# Mutating a minibinder against threonylcarbamoyl-AMP synthase

The target, a bacterial threonylcarbamoyl-AMP synthase: MISRHTLRRATGVLAAGGVIAYPTEGVFGLGCLPGNAAAVQRILEMKNRNSNLGFILVASSIDQLLPYIGQLGDKPLARLLAREKLPVTWVVAASAEAPRWITGDRDTIAVRISRHPIVRALCEAADSALVSTSANISGRPPASSRLAVQRMFGGLVDMITPGETGGLGGPTELRDADTGKLLRAGPKK

The starting minibinder, 65 residues long: MEFTEEERELIADAREWKKEGGNLDDFNVNIYFTPAEKRALLKRFAGLDSDSAADVIAFLKRLLS

Predicted complex (target, then binder):
Amino acid sequence: MISRHTLRRATGVLAAGGVIAYPTEGVFGLGCLPGNAAAVQRILEMKNRNSNLGFILVASSIDQLLPYIGQLGDKPLARLLAREKLPVTWVVAASAEAPRWITGDRDTIAVRISRHPIVRALCEAADSALVSTSANISGRPPASSRLAVQRMFGGLVDMITPGETGGLGGPTELRDADTGKLLRAGPKK
Amino acid sequence: MEFTEEERELIADAREWKKEGGNLDDFNVNIYFTPAEKRALLKRFAGLDSDSAADVIAFLKRLLS
């Protein structure tokens, strides 16, 4: 469980344009508020990542994603809301107002309604979706522990939250929400 | 000693860092604690009125020695 004190610190860091490291279903993620272009730029530089690739948004509810997603048909909406056995990140149509630093070069956006208790608590406390990208320098394995985050990013992030990953063992799979097509495999073979 | 949950997490991570061969001088405590939290720790357990990261590191070195 994450304390109220820690949640207030995290939301203060986020509101000030900071970058946090936090656990997700599979790996530690780096995150910030989606509207903060400077914070996103910091994450790109930390990771040595191409801005064309875009980012995942994680949320505690679909309401937090509505500013960023386009109108969804019945199937992609049902897929986004579905309670899958393993977590899935869904690629959906982006809203016209979705920031280009989140979508990259695409007219789509990768989103997940997370069931991870720390992710949910952070999104609820911030009253917002959060940027989520694996905590790794490009080409390196992502951090699966707080110590790995400390080794890779301890001089760069503004906060590491408590908690452990959800045990998935790697990043979530990505699927196209319209077709169900697998775009990136999850962990395990 | 009665550490808070957050203080216990800092100590456990510092212990594991040292156990893995890390130098505690390179351990960044500021991503765990605000200045007020560092001051509270140091006041309770080191008798110092300080919010210095270096003083927290010195405390950790003594605790984990």
């Amino acid at each position: 469980m994450i304390s109220r004190h820690t949640l207030r610190r995290a939301t203060g860091v986020l509101a000030a344009g900071g970058v946090i490291a936090y656990p997700t279903e599979g790996v530690f993620g780096l995150g910030c508020l989606p509207g903060n272009a400077a914070a996103v730029q910091r994450i790109l530089e930390m990771k040595n990542r191409n801005s064309n690739l875009g980012f995942i948004l994680v949320a505690s509810s679909i309401d937090q994603l509505l500013p960023y997603i386009g109108q969804l048909g019945d199937k992609p909406l049902a897929r986004l809301l579905a309670r899958e056995k393993l977590p899935v990140t869904w690629v959906v149509a982006a809203s016209a107002e979705a920031p280009r630093w989140i979508t990259g070069d695409r007219d789509t956006i990768a989103v997940r309604i997370s069931r991870h208790p720390i992710v949910r608590a952070l999104c609820e406390a911030a009253d917002s979706a959060l940027v989520s990208t694996s905590a790794n320098i490009s080409g390196r394995p992502p951090a699966s522990s707080r110590l790995a985050v400390q080794r890779m990013f301890g001089g760069l992030v503004d906060m590491i939250t408590p908690g452990e990953t959800g045990g998935l063992g790697g990043p979530t799979e990505l699927r196209d929400a319209d077709t169900g097509k697998l775009l990136r495999a999850g962990p395990k073979k | 000693m009665e550490f808070t949950e957050e203080e216990r997490e800092l100590i456990a991570d510092a212990r594991e860092w040292k156990k893995e061969g890390g130098n505690l001088d390179d351990f960044n405590v500021n991503i765990y604690f605000t200045p007020a939290e560092k001051r509270a720790l140091l006041k309770r357990f080191a008798g110092l009125d300080s919010d210095s990261a270096a003083d927290v590191i010195a405390f950790l070195k003594r605790l984990l020695s």

The target site includes the helical residues His5, Thr6, Arg9, Arg146, Leu147, Gln150 and Arg151. Loops contribute Ser3, Gly154, Gly155, Val157, Asp158, Met159, Ile160 and Pro162. All structures and binding outcomes here come from computation rather than experiment.

## p.Phe27Ile and p.Tyr32Asn

Both mutations remove aromatic rings from the binder's loop. The starting design has no reliable placement on the target, so neither ring has assignable contacts. The calculation disfavors the mutant, and the start is kept. Placement remains uncertain, leaving the result unexplained.

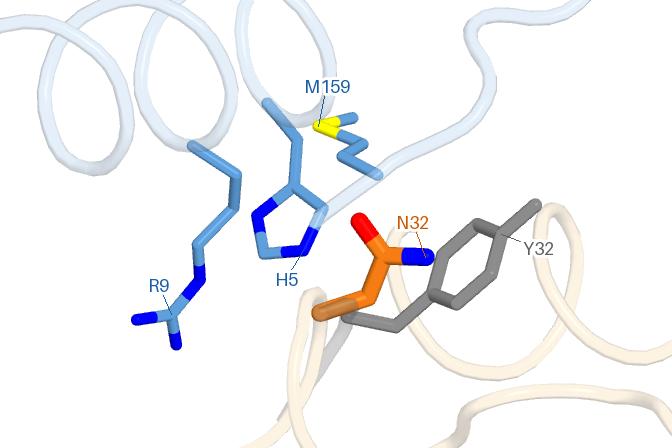
The p.Tyr32Asn site, old binder overlaid on the new pose, with the old side chain gray, the new orange, and target His5, Arg9 and Met159 blue. Dashes in these pictures mark polar contacts in a single prediction; the text counts only contacts that most of the models share.

## p.Asp13Tyr and p.Glu37Asn

The binder's first and second helices each lose an acid whose partners are unknown. This mutant is predicted to bind more weakly and is dropped. It too lacks a trustworthy pose.

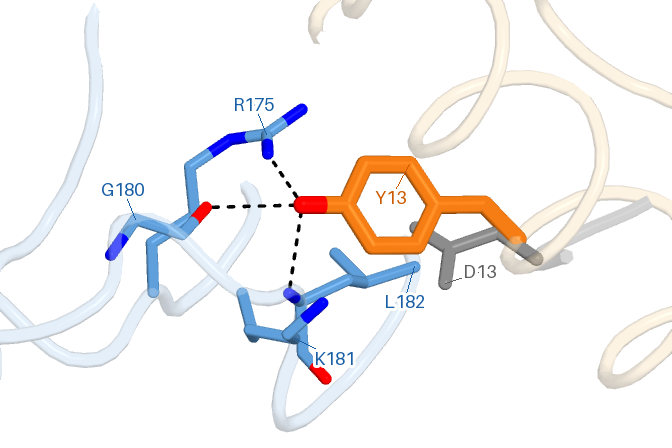
The p.Asp13Tyr site with target Arg175, Gly180, Lys181 and Leu182, old binder overlaid on the new pose.

## p.Glu37Asp

Binder Glu37, still without assignable contacts, is shortened by one methylene. The modelled interaction gets stronger, making this the best design so far. Asp37 hydrogen-bonds to target His5, suggesting that the shorter acid positions its carboxylate well for that ring.

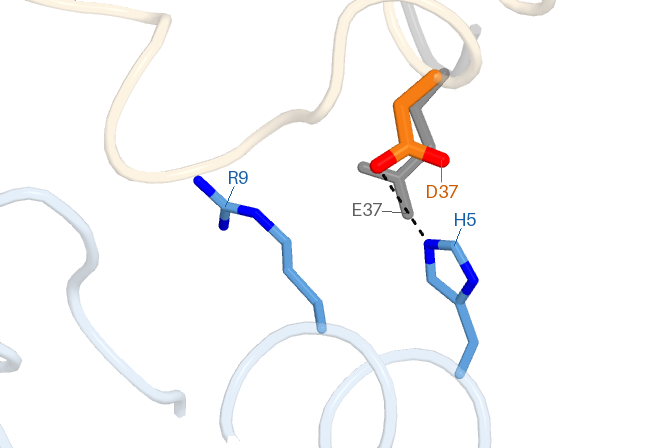
The p.Glu37Asp site with target His5 and Arg9.

## p.Glu6Leu and p.Tyr32Leu

Binder Glu6 hydrogen-bonds to target Ser3 and Thr6 and rests against His5. Binder Tyr32 contacts target Arg146 and Ile160, and its backbone bonds to Arg9. The double leucine mutant is strongly disfavored by the calculation and discarded. No dependable pose remains. Leucine cannot reproduce glutamate's side-chain hydrogen bonds, but either mutation could be responsible.

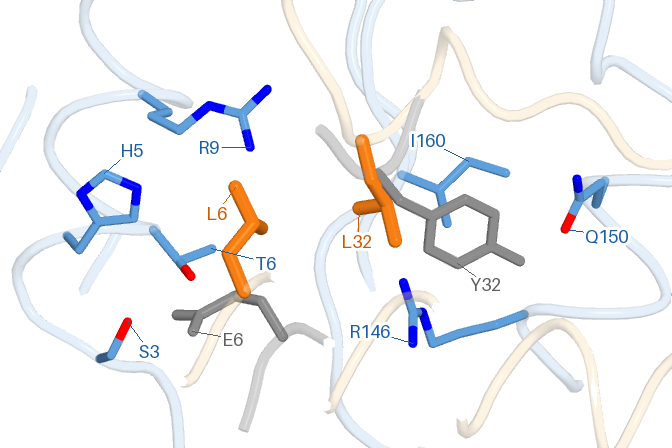
The p.Glu6Leu and p.Tyr32Leu sites with target residues including Ser3, Thr6, Arg9 and Ile160.

## p.Glu9Pro and p.Phe33Leu

Glu9, in the binder's first helix, lies against target Pro162, while Phe33 in its loop grazes target Arg9. The mutant is predicted to bind much more tightly, and both mutations carry forward. Binder Pro9 and Asp13 now pack against target Arg146, while Leu33 still only grazes Arg9. Better packing around Arg146 is plausible, though neither mutation is tested alone.

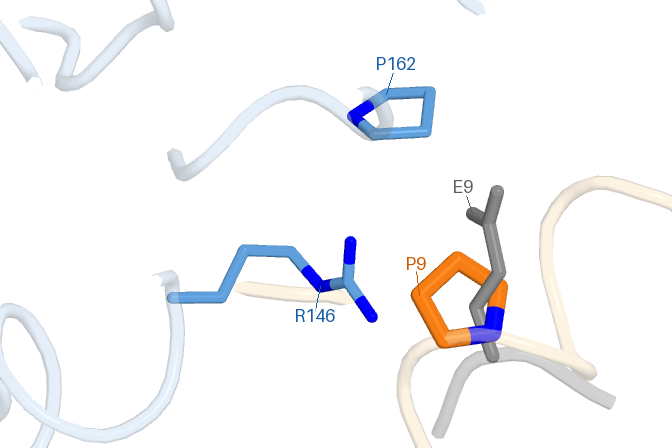
The p.Glu9Pro site with target Arg146 and Pro162.

## p.Ile31Ala

Binder loop residue Ile31 nestles against target Val157, Met159 and Ile160, and its backbone hydrogen-bonds to Arg9 and the Ile160 backbone. The modelled interaction gets much weaker, so isoleucine stays. Alanine keeps these contacts except for Val157, suggesting that a methyl group covers too little of this hydrophobic patch.

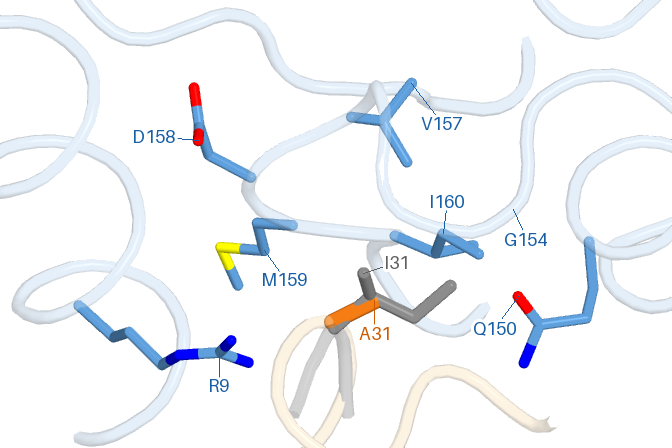
The p.Ile31Ala site with target residues including Val157, Met159 and Ile160.

## p.Asp13Asn and p.Glu20Ile

In the binder's first helix, Asp13 forms a salt bridge with target Arg146, and Glu20 forms another with Arg151. Neutralizing both is predicted to diminish binding sharply, and the acids are retained. The mutant cannot be placed reliably, perhaps because these charge pairs help orient the helix.

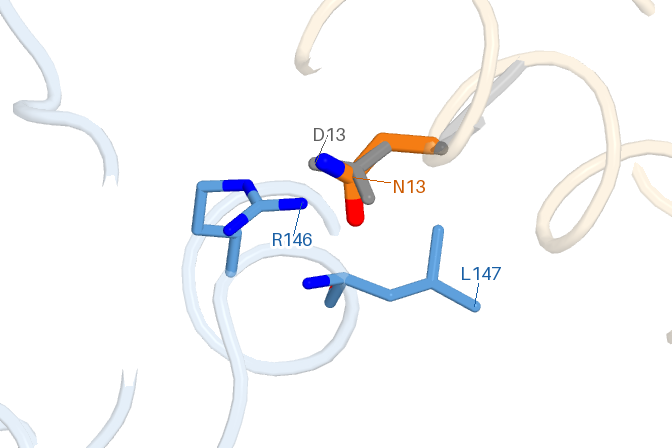
The p.Asp13Asn site with target Arg146 and Leu147, mutant overlaid on the earlier pose.

## p.Asp13Tyr and p.Tyr32Trp

Binder Asp13 pairs with target Arg146, while Tyr32 touches target Ile160 and bonds through its backbone to Arg9. The calculation heavily disfavors this mutant, which is set aside. Its pose is uncertain, and lost charge, added bulk or both may be the cause.

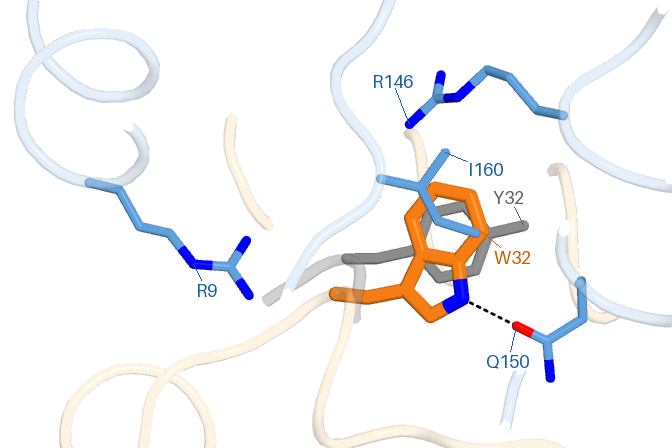
The p.Tyr32Trp site with target Arg9, Arg146, Gln150 and Ile160.

## p.Glu20Ala and p.Tyr32Thr

Smaller residues replace binder Glu20, which pairs with target Arg151, and Tyr32, which leans on target Ile160. The mutant is predicted to bind more weakly and is not kept. Ala20 merely brushes Leu147 and Arg151, and Thr32 keeps the backbone bond to Arg9 but loses Ile160. Binder Glu6, Pro9 and Glu16 also lose interactions with target Thr6, Arg146 and Leu147, respectively, so the loosening seems to spread.

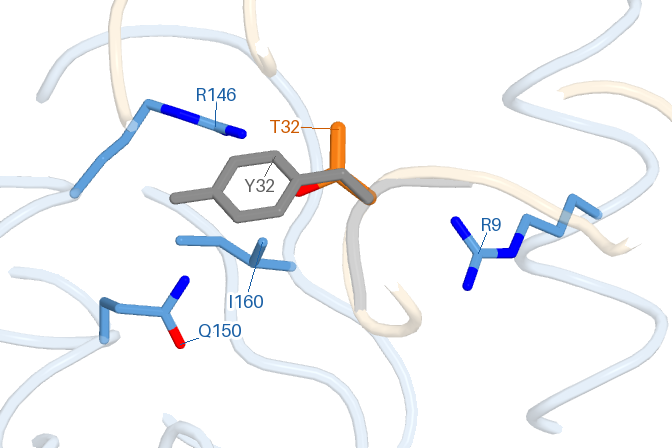
The p.Tyr32Thr site with target Arg9, Arg146, Gln150 and Ile160.

## p.Thr34Asp

Binder loop residue Thr34 sits against target Arg9. The mutant is favored by the calculation and becomes the best design so far. Asp34 makes the same contact, so contacts alone do not explain the gain. Its negative charge may complement the arginine, although no salt bridge appears.

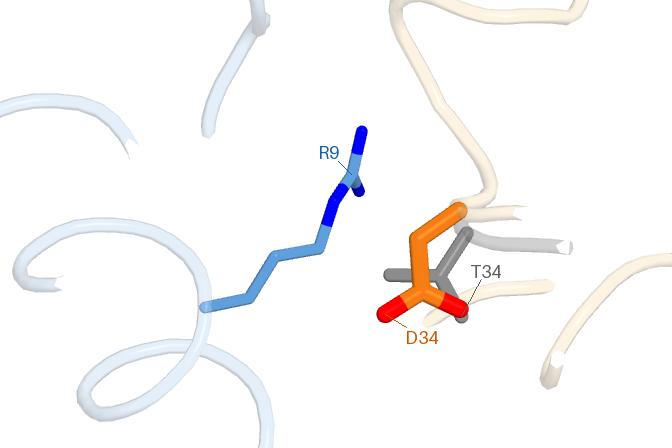
The p.Thr34Asp site with target Arg9.

## p.Tyr32Lys and p.Leu33Glu

Charges replace binder Tyr32, which meets target Ile160 and Arg9, and Leu33, which skims Arg9. The modelled interaction gets far weaker, and neither mutation is adopted. No credible pose emerges. Lysine may suit the hydrophobic Ile160 poorly, but its effect cannot be separated from the glutamate's.

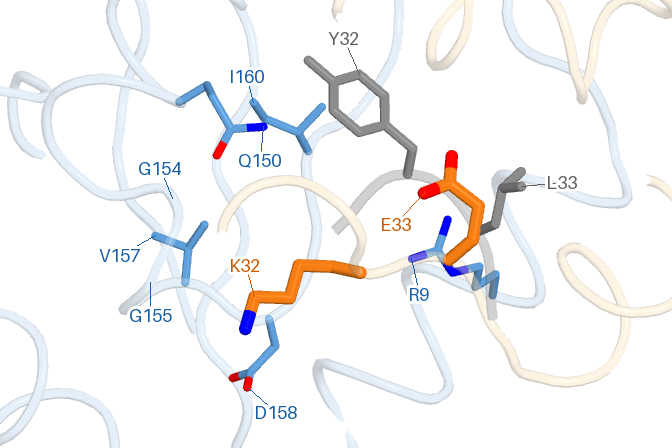
The p.Tyr32Lys and p.Leu33Glu sites with target residues including Arg9 and Ile160, mutant overlaid on the earlier pose.

## p.Glu5Leu

Glu5, in a loop near the binder's amino terminus, touches target Ile2 and hydrogen-bonds to the side chain and backbone of Ser3. Predicted binding is essentially unchanged, and Glu5 stays. Leucine hardly reaches Ser3, and binder Glu6 loses its bond to target Thr6. These hydrogen bonds apparently bring little net benefit here.

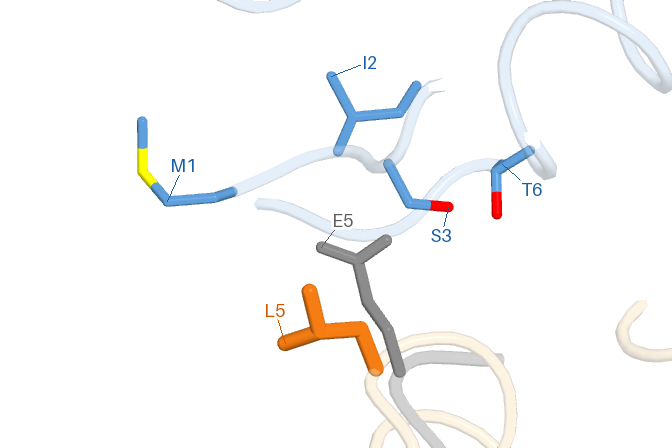
The p.Glu5Leu site with target Met1, Ile2, Ser3 and Thr6.

## p.Glu5Asp and p.Asp13Leu

Binder Glu5 contacts target Ile2 and Ser3, and Asp13 pairs with target Arg146. This mutant is predicted to bind far more weakly and is rejected. Asp5 makes no lasting contact, while Leu13 lies against Arg146 and Leu147 without a salt bridge. Target Gln150 gains contacts with binder Ile31 and Tyr32 but loses its bond to the Asn28 backbone. Binder Glu6 and Pro9 lose their holds on target Thr6 and Arg146. The missing salt bridge is a likely contributor, though not an isolated one.

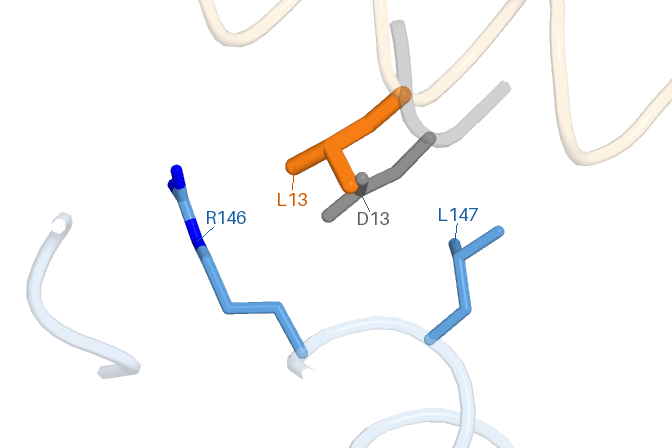
The p.Asp13Leu site with target Arg146 and Leu147.

## p.Asn30Ser and p.Ile31Pro

In the binder's loop, the Asn30 backbone bonds to target Arg9, while Ile31 covers target Val157, Met159 and Ile160. The pair is predicted to boost binding and carries forward. Ser30 retains the Arg9 bond. Pro31 keeps the hydrophobic contacts and the backbone bond with Ile160, also touching Gly154 and bonding through its backbone to Arg9. Binder Asn28 trades a hydrogen bond to the target's Gly154 backbone for one to Gln150. Proline may stiffen the loop while still covering the patch, though serine could share the credit.

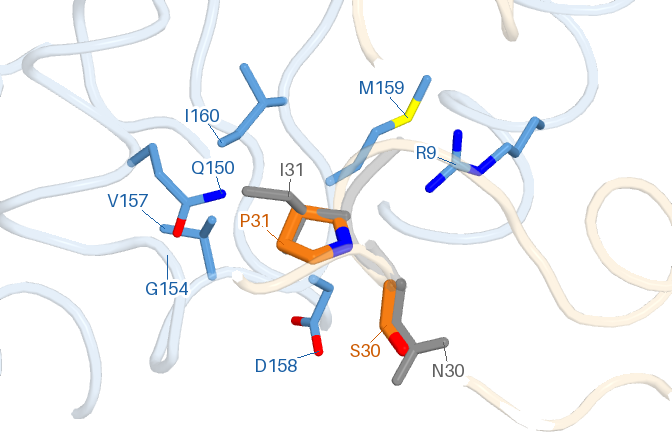
The p.Asn30Ser and p.Ile31Pro sites with target residues including Arg9, Gly154, Val157 and Ile160.

## p.Phe27Arg

Binder loop residue Phe27 rests on target Gln150. Arginine is strongly disfavored by the calculation, so phenylalanine remains. The binder shifts, with Arg27 meeting target Gly154 instead. Binder Glu6, Pro9 and Asn28 lose interactions with target Thr6, Arg146 and Gln150, respectively. Lost ring packing may be the cause, perhaps compounded by positive charge near an arginine-rich surface.

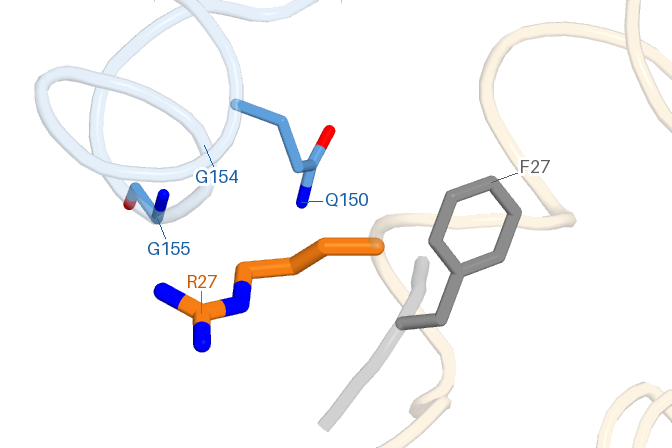
The p.Phe27Arg site with target Gln150, Gly154 and Gly155, old binder overlaid on the new pose.

## p.Asp37Tyr

Binder Asp37 touches and hydrogen-bonds to target His5. Tyrosine is predicted to diminish binding greatly and is not retained. It touches His5 without the hydrogen bond, and binder Glu6 loses its bond to target Thr6. Since glutamate also fares worse than aspartate, short reach probably matters alongside charge.

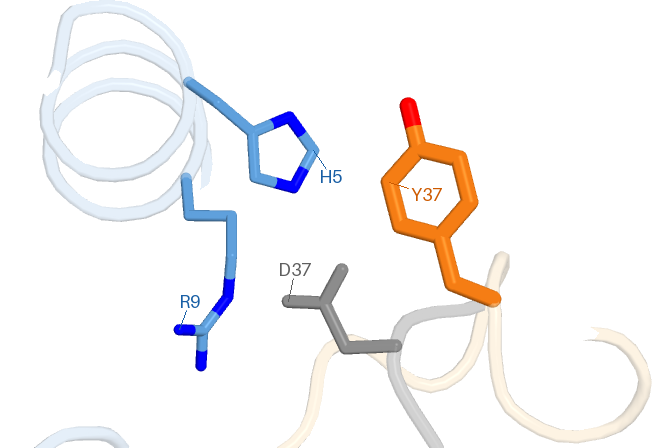
The p.Asp37Tyr site with target His5 and Arg9.

## The resulting design

The best design overall: MEFTEEERPLIADAREWKKEGGNLDDFNVSPYLDPADKRALLKRFAGLDSDSAADVIAFLKRLLS

It carries p.Glu9Pro, p.Asn30Ser, p.Ile31Pro, p.Phe33Leu, p.Thr34Asp and p.Glu37Asp. Its interface is modelled with confidence, and it is predicted to bind far more tightly than the start.

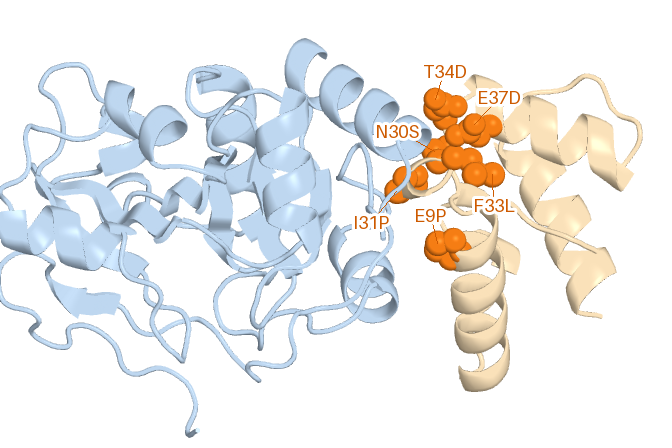
The whole final complex, target pale blue and binder pale orange, with side chains that differ from the start as orange spheres.

## What this target wants from a binder

The predictions favor acids facing the target's arginines: binder Asp13 at Arg146, Glu20 at Arg151 and Asp34 beside Arg9. They also favor a short acid at binder position 37 for target His5, and keeping Glu6 near target Ser3 and Thr6. Single mutations support positions 34 and 37, whereas the evidence for 6, 13 and 20 comes from paired changes.

For packing, the favored loop covers target Val157, Met159 and Ile160 with a nonpolar residue larger than alanine at position 31, best of all proline alongside Ser30. Backbone hydrogen bonds tie this loop to target Arg9 and Ile160, while binder Phe27 and Tyr32 rest on Gln150 and Ile160. In the first helix, Pro9 meets target Arg146 and Pro162, and the untested Glu16 and Trp17 meet Leu147.

The calculations argue against removing the salt-bridging acids, trimming position 31 to alanine, or placing arginine at 27 or a bulky ring at 37. Every mutant replacing Tyr32 is also disfavored, although each carries a second mutation.